Minibinder variants against an alphaproteobacterial leucine-responsive regulatory protein

A histidine projects from a helix beside an exposed strand at this site on the target, the leucine-responsive regulatory protein from Alphaproteobacteria. A 74-residue minibinder is modelled against both helix and strand. The structures and binding effects described here are model predictions, and experiments might show something different.

The target sequence is: MLDSTDTRLLSALQKDAHLTAHQLGEMLNLSPSQAGRRRQRLEAEGYITGYAARLDPLKLGLQVQGFIQVHLGTHGPEQSASFARMVDTRPEITSAWTMTGEADYLLHVYCDDLSALNRLLHQVILPHPAVARVHSQIVMDQLKRDAPLPT

The starting binder is: SESLYEKAGRLLQLVLRLNPDIRSINIAHYRKDNSLYLKIYLNGSKEPDYVIRADYDKDKAYLYDAKGKVLAIL

Predicted starting complex, target first:
Amino acid sequence: MLDSTDTRLLSALQKDAHLTAHQLGEMLNLSPSQAGRRRQRLEAEGYITGYAARLDPLKLGLQVQGFIQVHLGTHGPEQSASFARMVDTRPEITSAWTMTGEADYLLHVYCDDLSALNRLLHQVILPHPAVARVHSQIVMDQLKRDAPLPT
Amino acid sequence: SESLYEKAGRLLQLVLRLNPDIRSINIAHYRKDNSLYLKIYLNGSKEPDYVIRADYDKDKAYLYDAKGKVLAIL
């Protein structure tokens, strides 16, 4: 169970994972050893699942960010598994969710350009036998990025 | 040689250049009559502001405005 000091530690680490035990101690009014033990416990208990670099997609040449809404024509375990396997093969698709509401799937994608997006949509997704309709939305501006989870 | 997907991408790029104040783009994708269609809805429009049709038979892509006028062919 998280106490208020744990939630403050998690909030701080989501903003800067390079914080030392000393810096965390200063922020949380703990000794460095107390802060370090809390961090290690939160890692061991799975509240902190890992650390990863954040990259700038534009500097990597990924000029198009989009969301794809997919509606399946036939719903069944075989069709869903086949679609999920296809999604898993595509590095352009960085996140995918099953959805309540109108769309069956929402895909988050990064592509080099609009031609690559069109190839993904028309050569890969739309021809899939389970797929009935596809809509795409191109991100014009990302107003908020990588905000910490509320704790 | 340039594929129909590349031609459609270039036409979509043209739509972006013609509309520098776009806040949102929604595109409905489908196939009909051996052609690929992109119905383009800008800024929450209820009707398409543009349509791109990539015709496999003619190996050409067409950009239409909301009134159906051809704006470009690739």
């Amino acid at each position: 169970m998280l106490d208020s000091t744990d939630t403050r530690l998690l909030s701080a680490l989501q903003k800067d994972a390079h914080l030392t035990a000393h810096q965390l101690g200063e922020m949380l009014n703990l000794s460095p050893s107390q802060a370090g033990r809390r961090r290690q416990r939160l890692e061991a208990e799975g509240y902190i699942t890992g650390y990863a670099a954040r990259l700038d997609p534009l500097k990597l040449g990924l000029q198009v960010q989009g969301f794809i809404q997919v509606h399946l024509g036939t719903h069944g375990p075989e069709q869903s598994a086949s679609f999920a396997r296809m999604v898993d093969t595509r590095p352009e698709i960085t996140s995918a969710w099953t959805m309540t509401g109108e769309a069956d799937y929402l895909l988050h994608v990064y592509c080099d350009d609009l031609s690559a997006l069109n190839r993904l949509l028309h050569q890969v997704i739309l021809p899939h036998p389970a797929v009935a309709r596809v809509h795409s939305q191109i991100v014009m501006d990302q107003l908020k990025r990588d905000a910490p989870l509320p704790t | 040689s340039e594929s129909l997907y590349e031609k459609a991408g270039r036409l979509l790029q043209l739509v972006l250049r013609l509309n520098p104040d776009i806040r949102s783009i929604n595109i409905a994708h489908y196939r009909k009559d051996n052609s690929l269609y992109l119905k383009i809805y800008l800024n929450g429009s209820k009707e398409p502001d543009y349509v791109i049709r990539a015709d496999y038979d003619k190996d050409k892509a067409y950009l239409y405005d909301a009134k159906g006028k051809v704006l470009a062919i690739l």

At the start, the binder's first strand pairs with the target strand through backbone hydrogen bonds, from I27 to target S136 and from H29 to target V134. Its first helix lies against target L114, R119, H122 and Q123, while binder I22 and I25 rest on target M140. Every residue numbered above 74 belongs to the target, and every mutation is in the binder.

H29Y, in the first strand, ranks far lower than the starting design. The histidine nestles among target L121, H122, V134, H135 and S136, and hydrogen bonds to H122 and S136, bridging helix and strand. With tyrosine, the binder cannot be placed reliably. The likely reason is that the larger ring neither fits the space nor reproduces the bonding geometry of the imidazole.

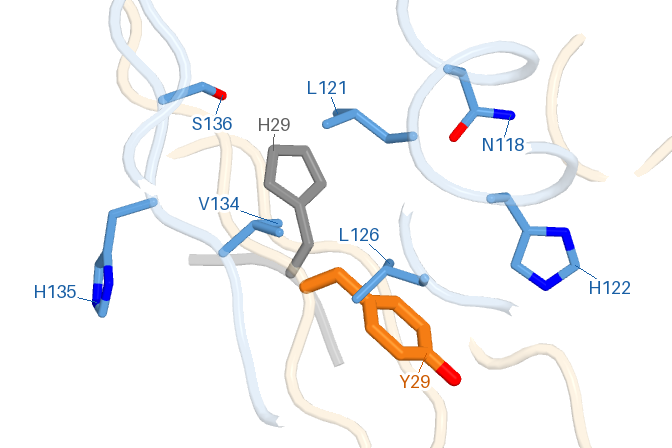
H29Y near target L121, H122, V134 and S136, with the old side chain gray, the new one orange and target residues blue. Only one of the repeated predictions is pictured each time, with dashes for its possible hydrogen bonds; some don't hold up in repeat predictions, and the text doesn't count them.

Next door, Y30R scores level with the start. Tyrosine only grazes target H122 and L126, and arginine does the same. Neighbouring side chains on a strand point in opposite directions, so this one probably faces away from the pocket that holds H29.

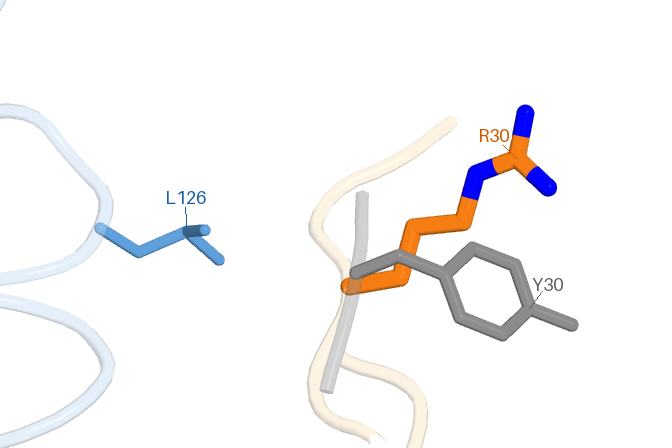
Y30R beside target L126.

With N26W, earlier in the same strand, computed binding is essentially unchanged. Asparagine rests against target Q137, and tryptophan extends that contact to H135. Covering more of the target strand here brings no evident benefit, and the asparagine stays.

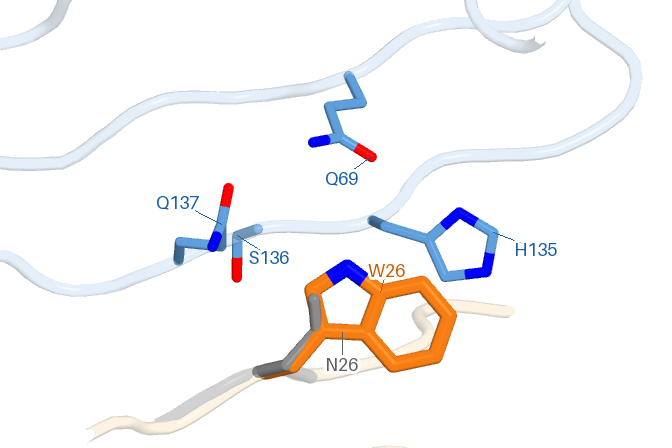
N26W with target Q69, H135, S136 and Q137.

R31I, toward the far end of the strand, is predicted to weaken binding. Arginine hydrogen bonds to the backbone of target H122 and lies against L126, whereas isoleucine hardly reaches either. Binder A28 picks up a contact with target H135, but this apparently does not make up for a shorter side chain with no hydrogen bond donor.

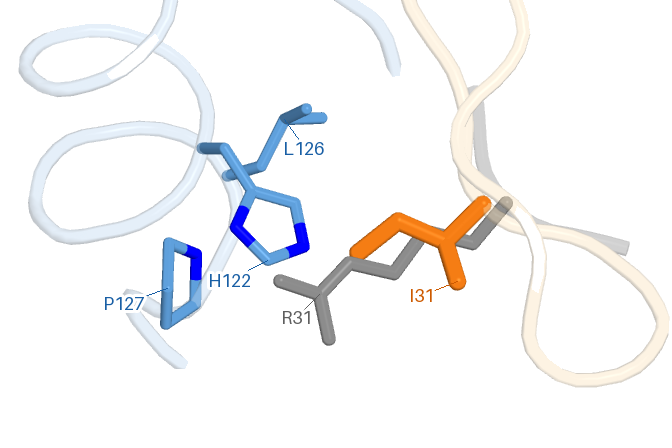
R31I near target H122, L126 and P127.

The predicted effect of Y30W is neutral. Like tyrosine and arginine, tryptophan only skims target H122 and L126. A hydrogen bond appears elsewhere, between binder N26 and target Q137, without moving the ranking. The start remains the best design so far.

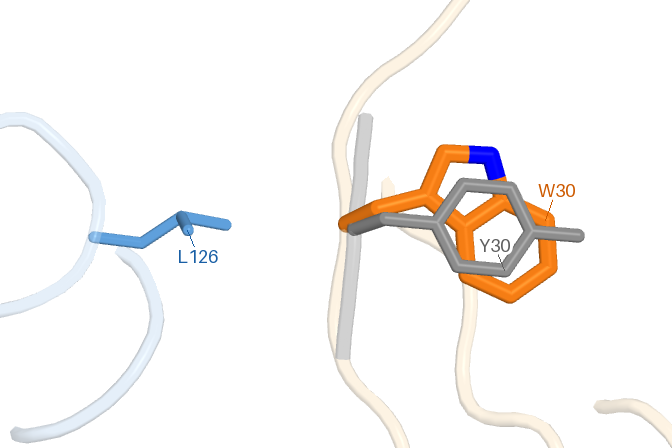
Y30W beside target L126.

In the second strand, L38A scores below the start. Leucine makes only glancing contact with target N118 and H122, yet alanine leaves the binder's position uncertain. Those contacts alone do not explain the loss. Perhaps a side chain of some length is needed to fill the space or support its neighbours.

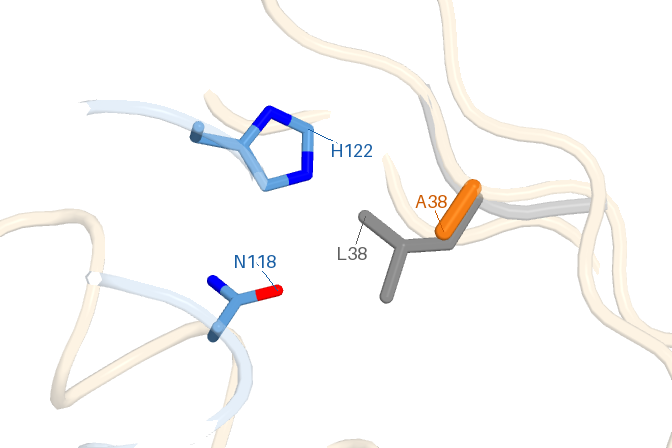
L38A with target N118 and H122.

I27H and L36N together send computed binding sharply down. Originally, I27 pairs its backbone with target S136, and L36, in the second strand, leans on target H122. The double mutant has no dependable placement. Both mutations replace a hydrophobic side chain with a polar one, which may disturb packing, but their shares of the loss cannot be separated.

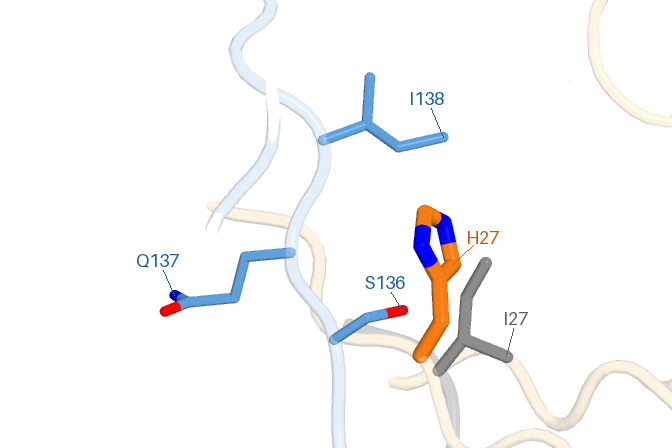
I27H beside target S136, Q137 and I138.

I27S on its own ranks lower than the start. The backbone bond to target S136 is chemically open to serine too, but the model no longer settles on a clear binding arrangement. This suggests that isoleucine's hydrophobic bulk, or its preference for strands, helps hold the backbone where it can pair.

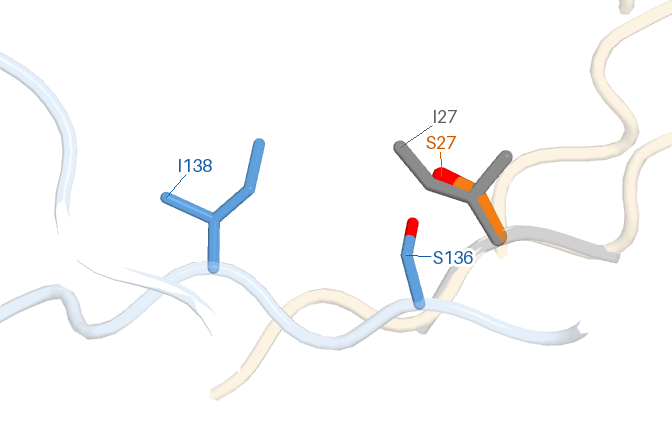
I27S with target S136 and I138.

G9A in the first helix, combined with R31H, ranks higher than the start. Glycine scarcely meets the target helix, while alanine's methyl group settles against L114 and S115. At position 31, histidine trades arginine's bond to the H122 backbone for one to its side chain, and contacts both H122 and L126. Elsewhere, binder Y5 gains a hydrogen bond to target Q123 and loses its packing against H122, and A28 meets target H135. Alanine may also steady the helix, but neither mutation can be credited alone. Both are carried forward.

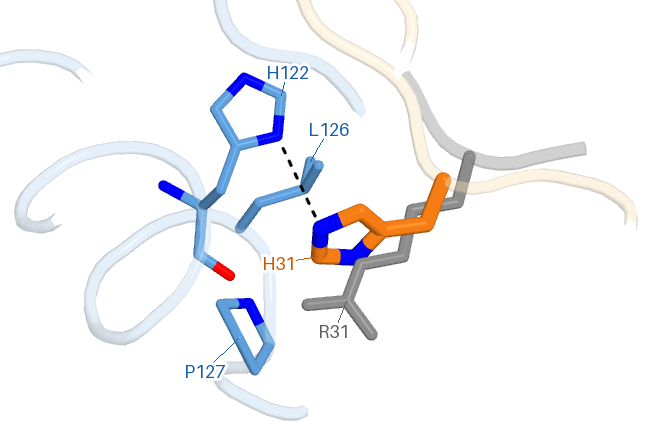
R31H near target H122, L126 and P127.

Added to that design, L38Q is predicted to strengthen binding. Where leucine only brushes target N118 and H122, glutamine hydrogen bonds to both, and binder Y5 gains a backbone hydrogen bond with N118. Taken with the alanine result, this suggests that the position needs reach and benefits from an amide tip facing these polar residues. Q38 joins the best design so far.

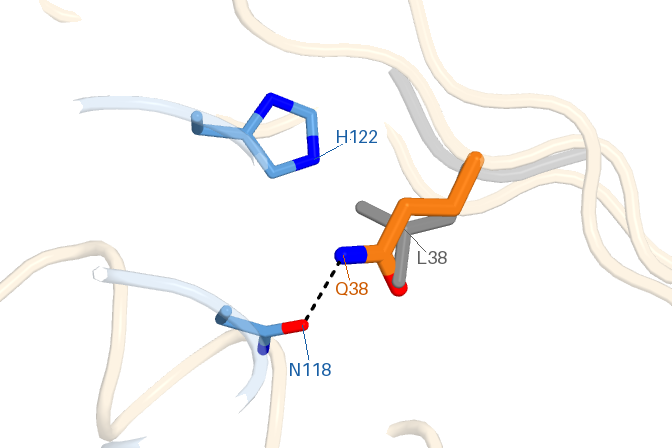
L38Q with target N118 and H122.

With L36F, computed binding goes up. Both leucine and phenylalanine lie against target H122, but an aromatic ring plausibly offers the imidazole a broader, flatter surface. Binder H31 also gains contact with target P127, so some of the benefit may come from a local adjustment. F36 is kept, alongside A9, H31 and Q38.

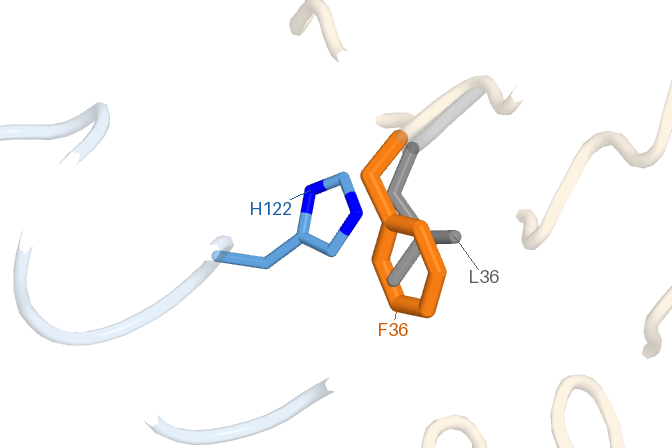
L36F beside target H122.

The pair Y5F and Y37L ranks about even with the best design so far. In the first helix, phenylalanine keeps tyrosine's backbone bond with target N118 and its packing against N118, R119 and Q123, but lacks the hydroxyl that bonds to Q123. Position 37, in the second strand, stays at the fringe of target H122. The hydroxyl looks dispensable, unless the two mutations offset each other. Neither is kept.

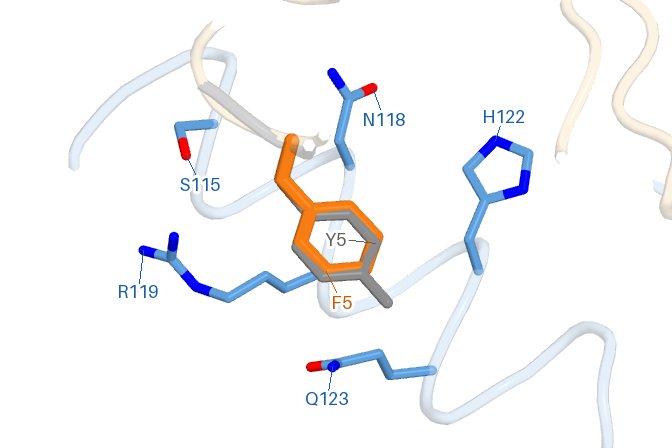
Y5F among target S115, N118, R119, H122 and Q123.

N26Y makes no appreciable difference to predicted binding. Tyrosine retains asparagine's contact with target Q137, spreads onto H135 and hydrogen bonds to target Q69. As with tryptophan, the added contacts bring no gain, possibly because they are exposed and compete with water. N26 stays.

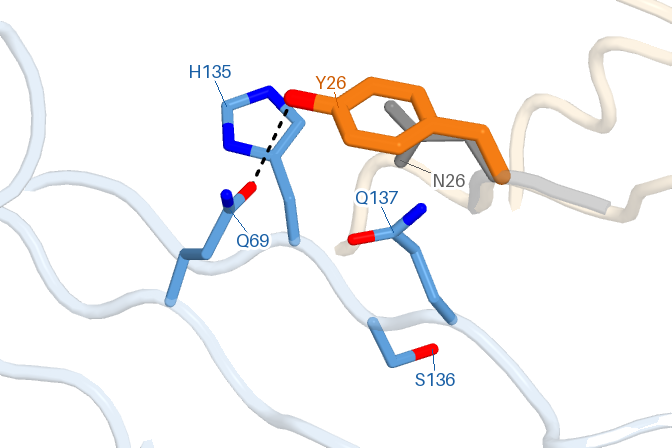
N26Y with target Q69, H135, S136 and Q137.

Q13E, in the first helix, scores much like the best design so far. Glutamine lies against target L114, while glutamate makes only marginal contact. A carboxylate has little to offer a leucine, but the loosened contact seems to matter little. Glutamine is retained.

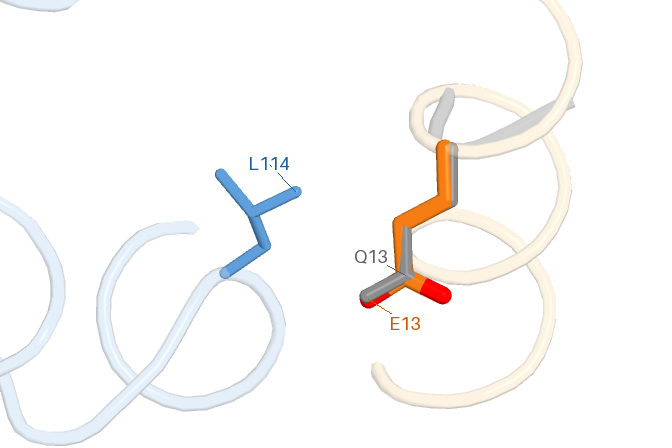
Q13E beside target L114.

For A28E with H31I, both in the first strand, the predicted effect is strongly negative. Glutamate preserves alanine's contact with target H135. In the best design so far, H31 hydrogen bonds to both the backbone and side chain of target H122 and sits against H122, L126 and P127. Isoleucine keeps only the L126 contact, and binder Q38 also loses its bond to H122. The broken network is a plausible cause, consistent with R31I, although the new charge at position 28 may contribute.

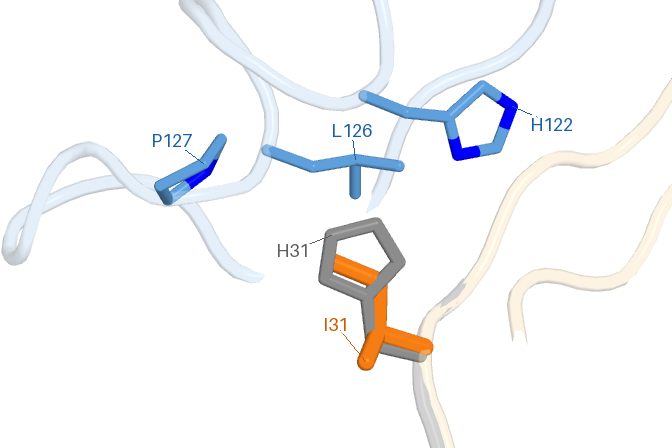
H31I near target H122, L126 and P127.

A9F scores far below the best design so far. Alanine fits against target L114 and S115, where the two helices meet, and with phenylalanine no convincing complex emerges. A gap that accepts a methyl group probably cannot take a whole ring without forcing the helices apart.

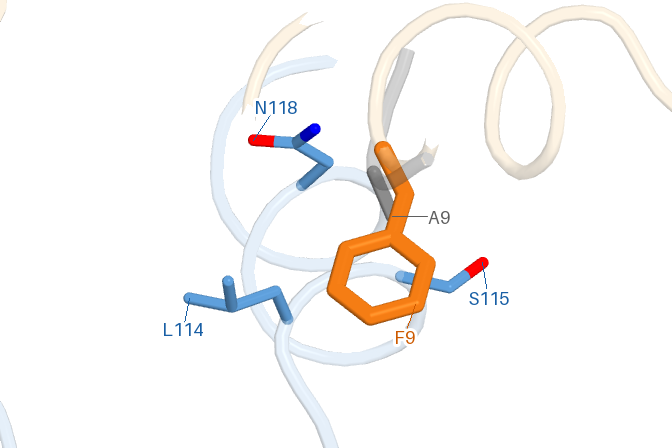
A9F with target L114, S115 and N118.

Computed binding goes down with H31S. Serine loses histidine's hydrogen bonds to target H122 and its packing, leaving only a faint touch on L126. Because this mutation comes alone, it supports a contribution from H31 itself. Polarity seems insufficient without the length to reach the target, and histidine stays.

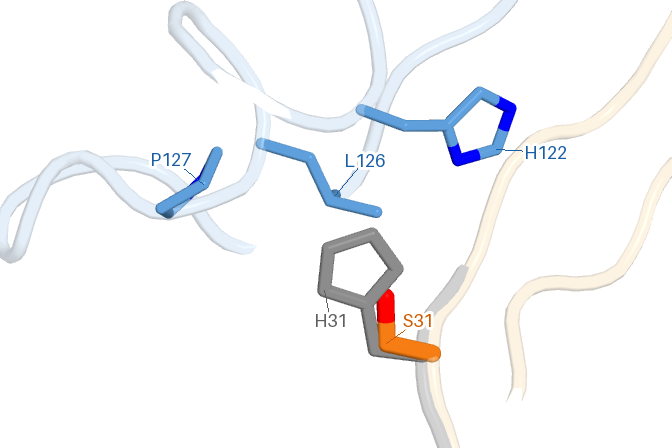
H31S near target H122, L126 and P127.

E6T, in the first helix, leaves the ranking about where it is. E6 forms a salt bridge with target R119 in the starting design, but in the best design so far it simply rests against S115. Threonine makes backbone and side-chain hydrogen bonds with S115, perhaps only replacing bonds to water, and is not carried forward.

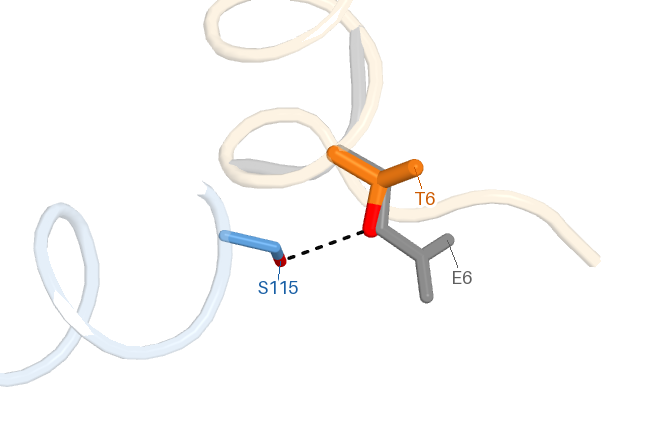
E6T beside target S115.

The best design overall carries G9A, R31H, L36F and L38Q. It ranks far higher than the start, and its interface is predicted with confidence.

Its sequence is: SESLYEKAARLLQLVLRLNPDIRSINIAHYHKDNSFYQKIYLNGSKEPDYVIRADYDKDKAYLYDAKGKVLAIL

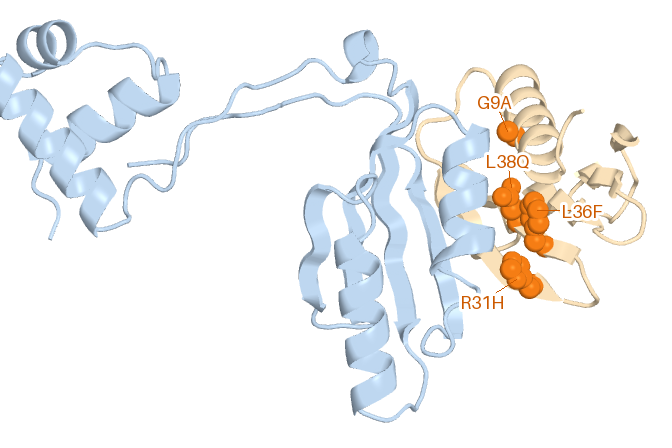
The final complex, with the target pale blue, the binder pale orange and side chains that differ from the start as orange spheres.

The predictions favor a binder that surrounds target H122 while pairing its own first strand with target V134 and S136. Histidine at binder position 29 bridges the target's helix and strand, and histidine at 31 bonds to H122 while reaching L126 and P127. From the second strand, the preferred partners are an aromatic ring at 36, lying against H122, and a glutamine at 38, bonding to N118 and H122. Isoleucine at 27 appears to support the strand pairing, and a small side chain at 9 suits the close approach to target L114 and S115.

The predictions disfavor a bulky ring at 9, tyrosine at 29, serine at 27, alanine at 38, and side chains at 31 that cannot reach and hydrogen bond to H122. Binder positions 5, 6, 13, 26, 30 and 37 tolerate the substitutions tried, but extra contacts there do not raise computed binding. What the models reward is a close match of size and hydrogen bonding around the target's histidine and along its helix.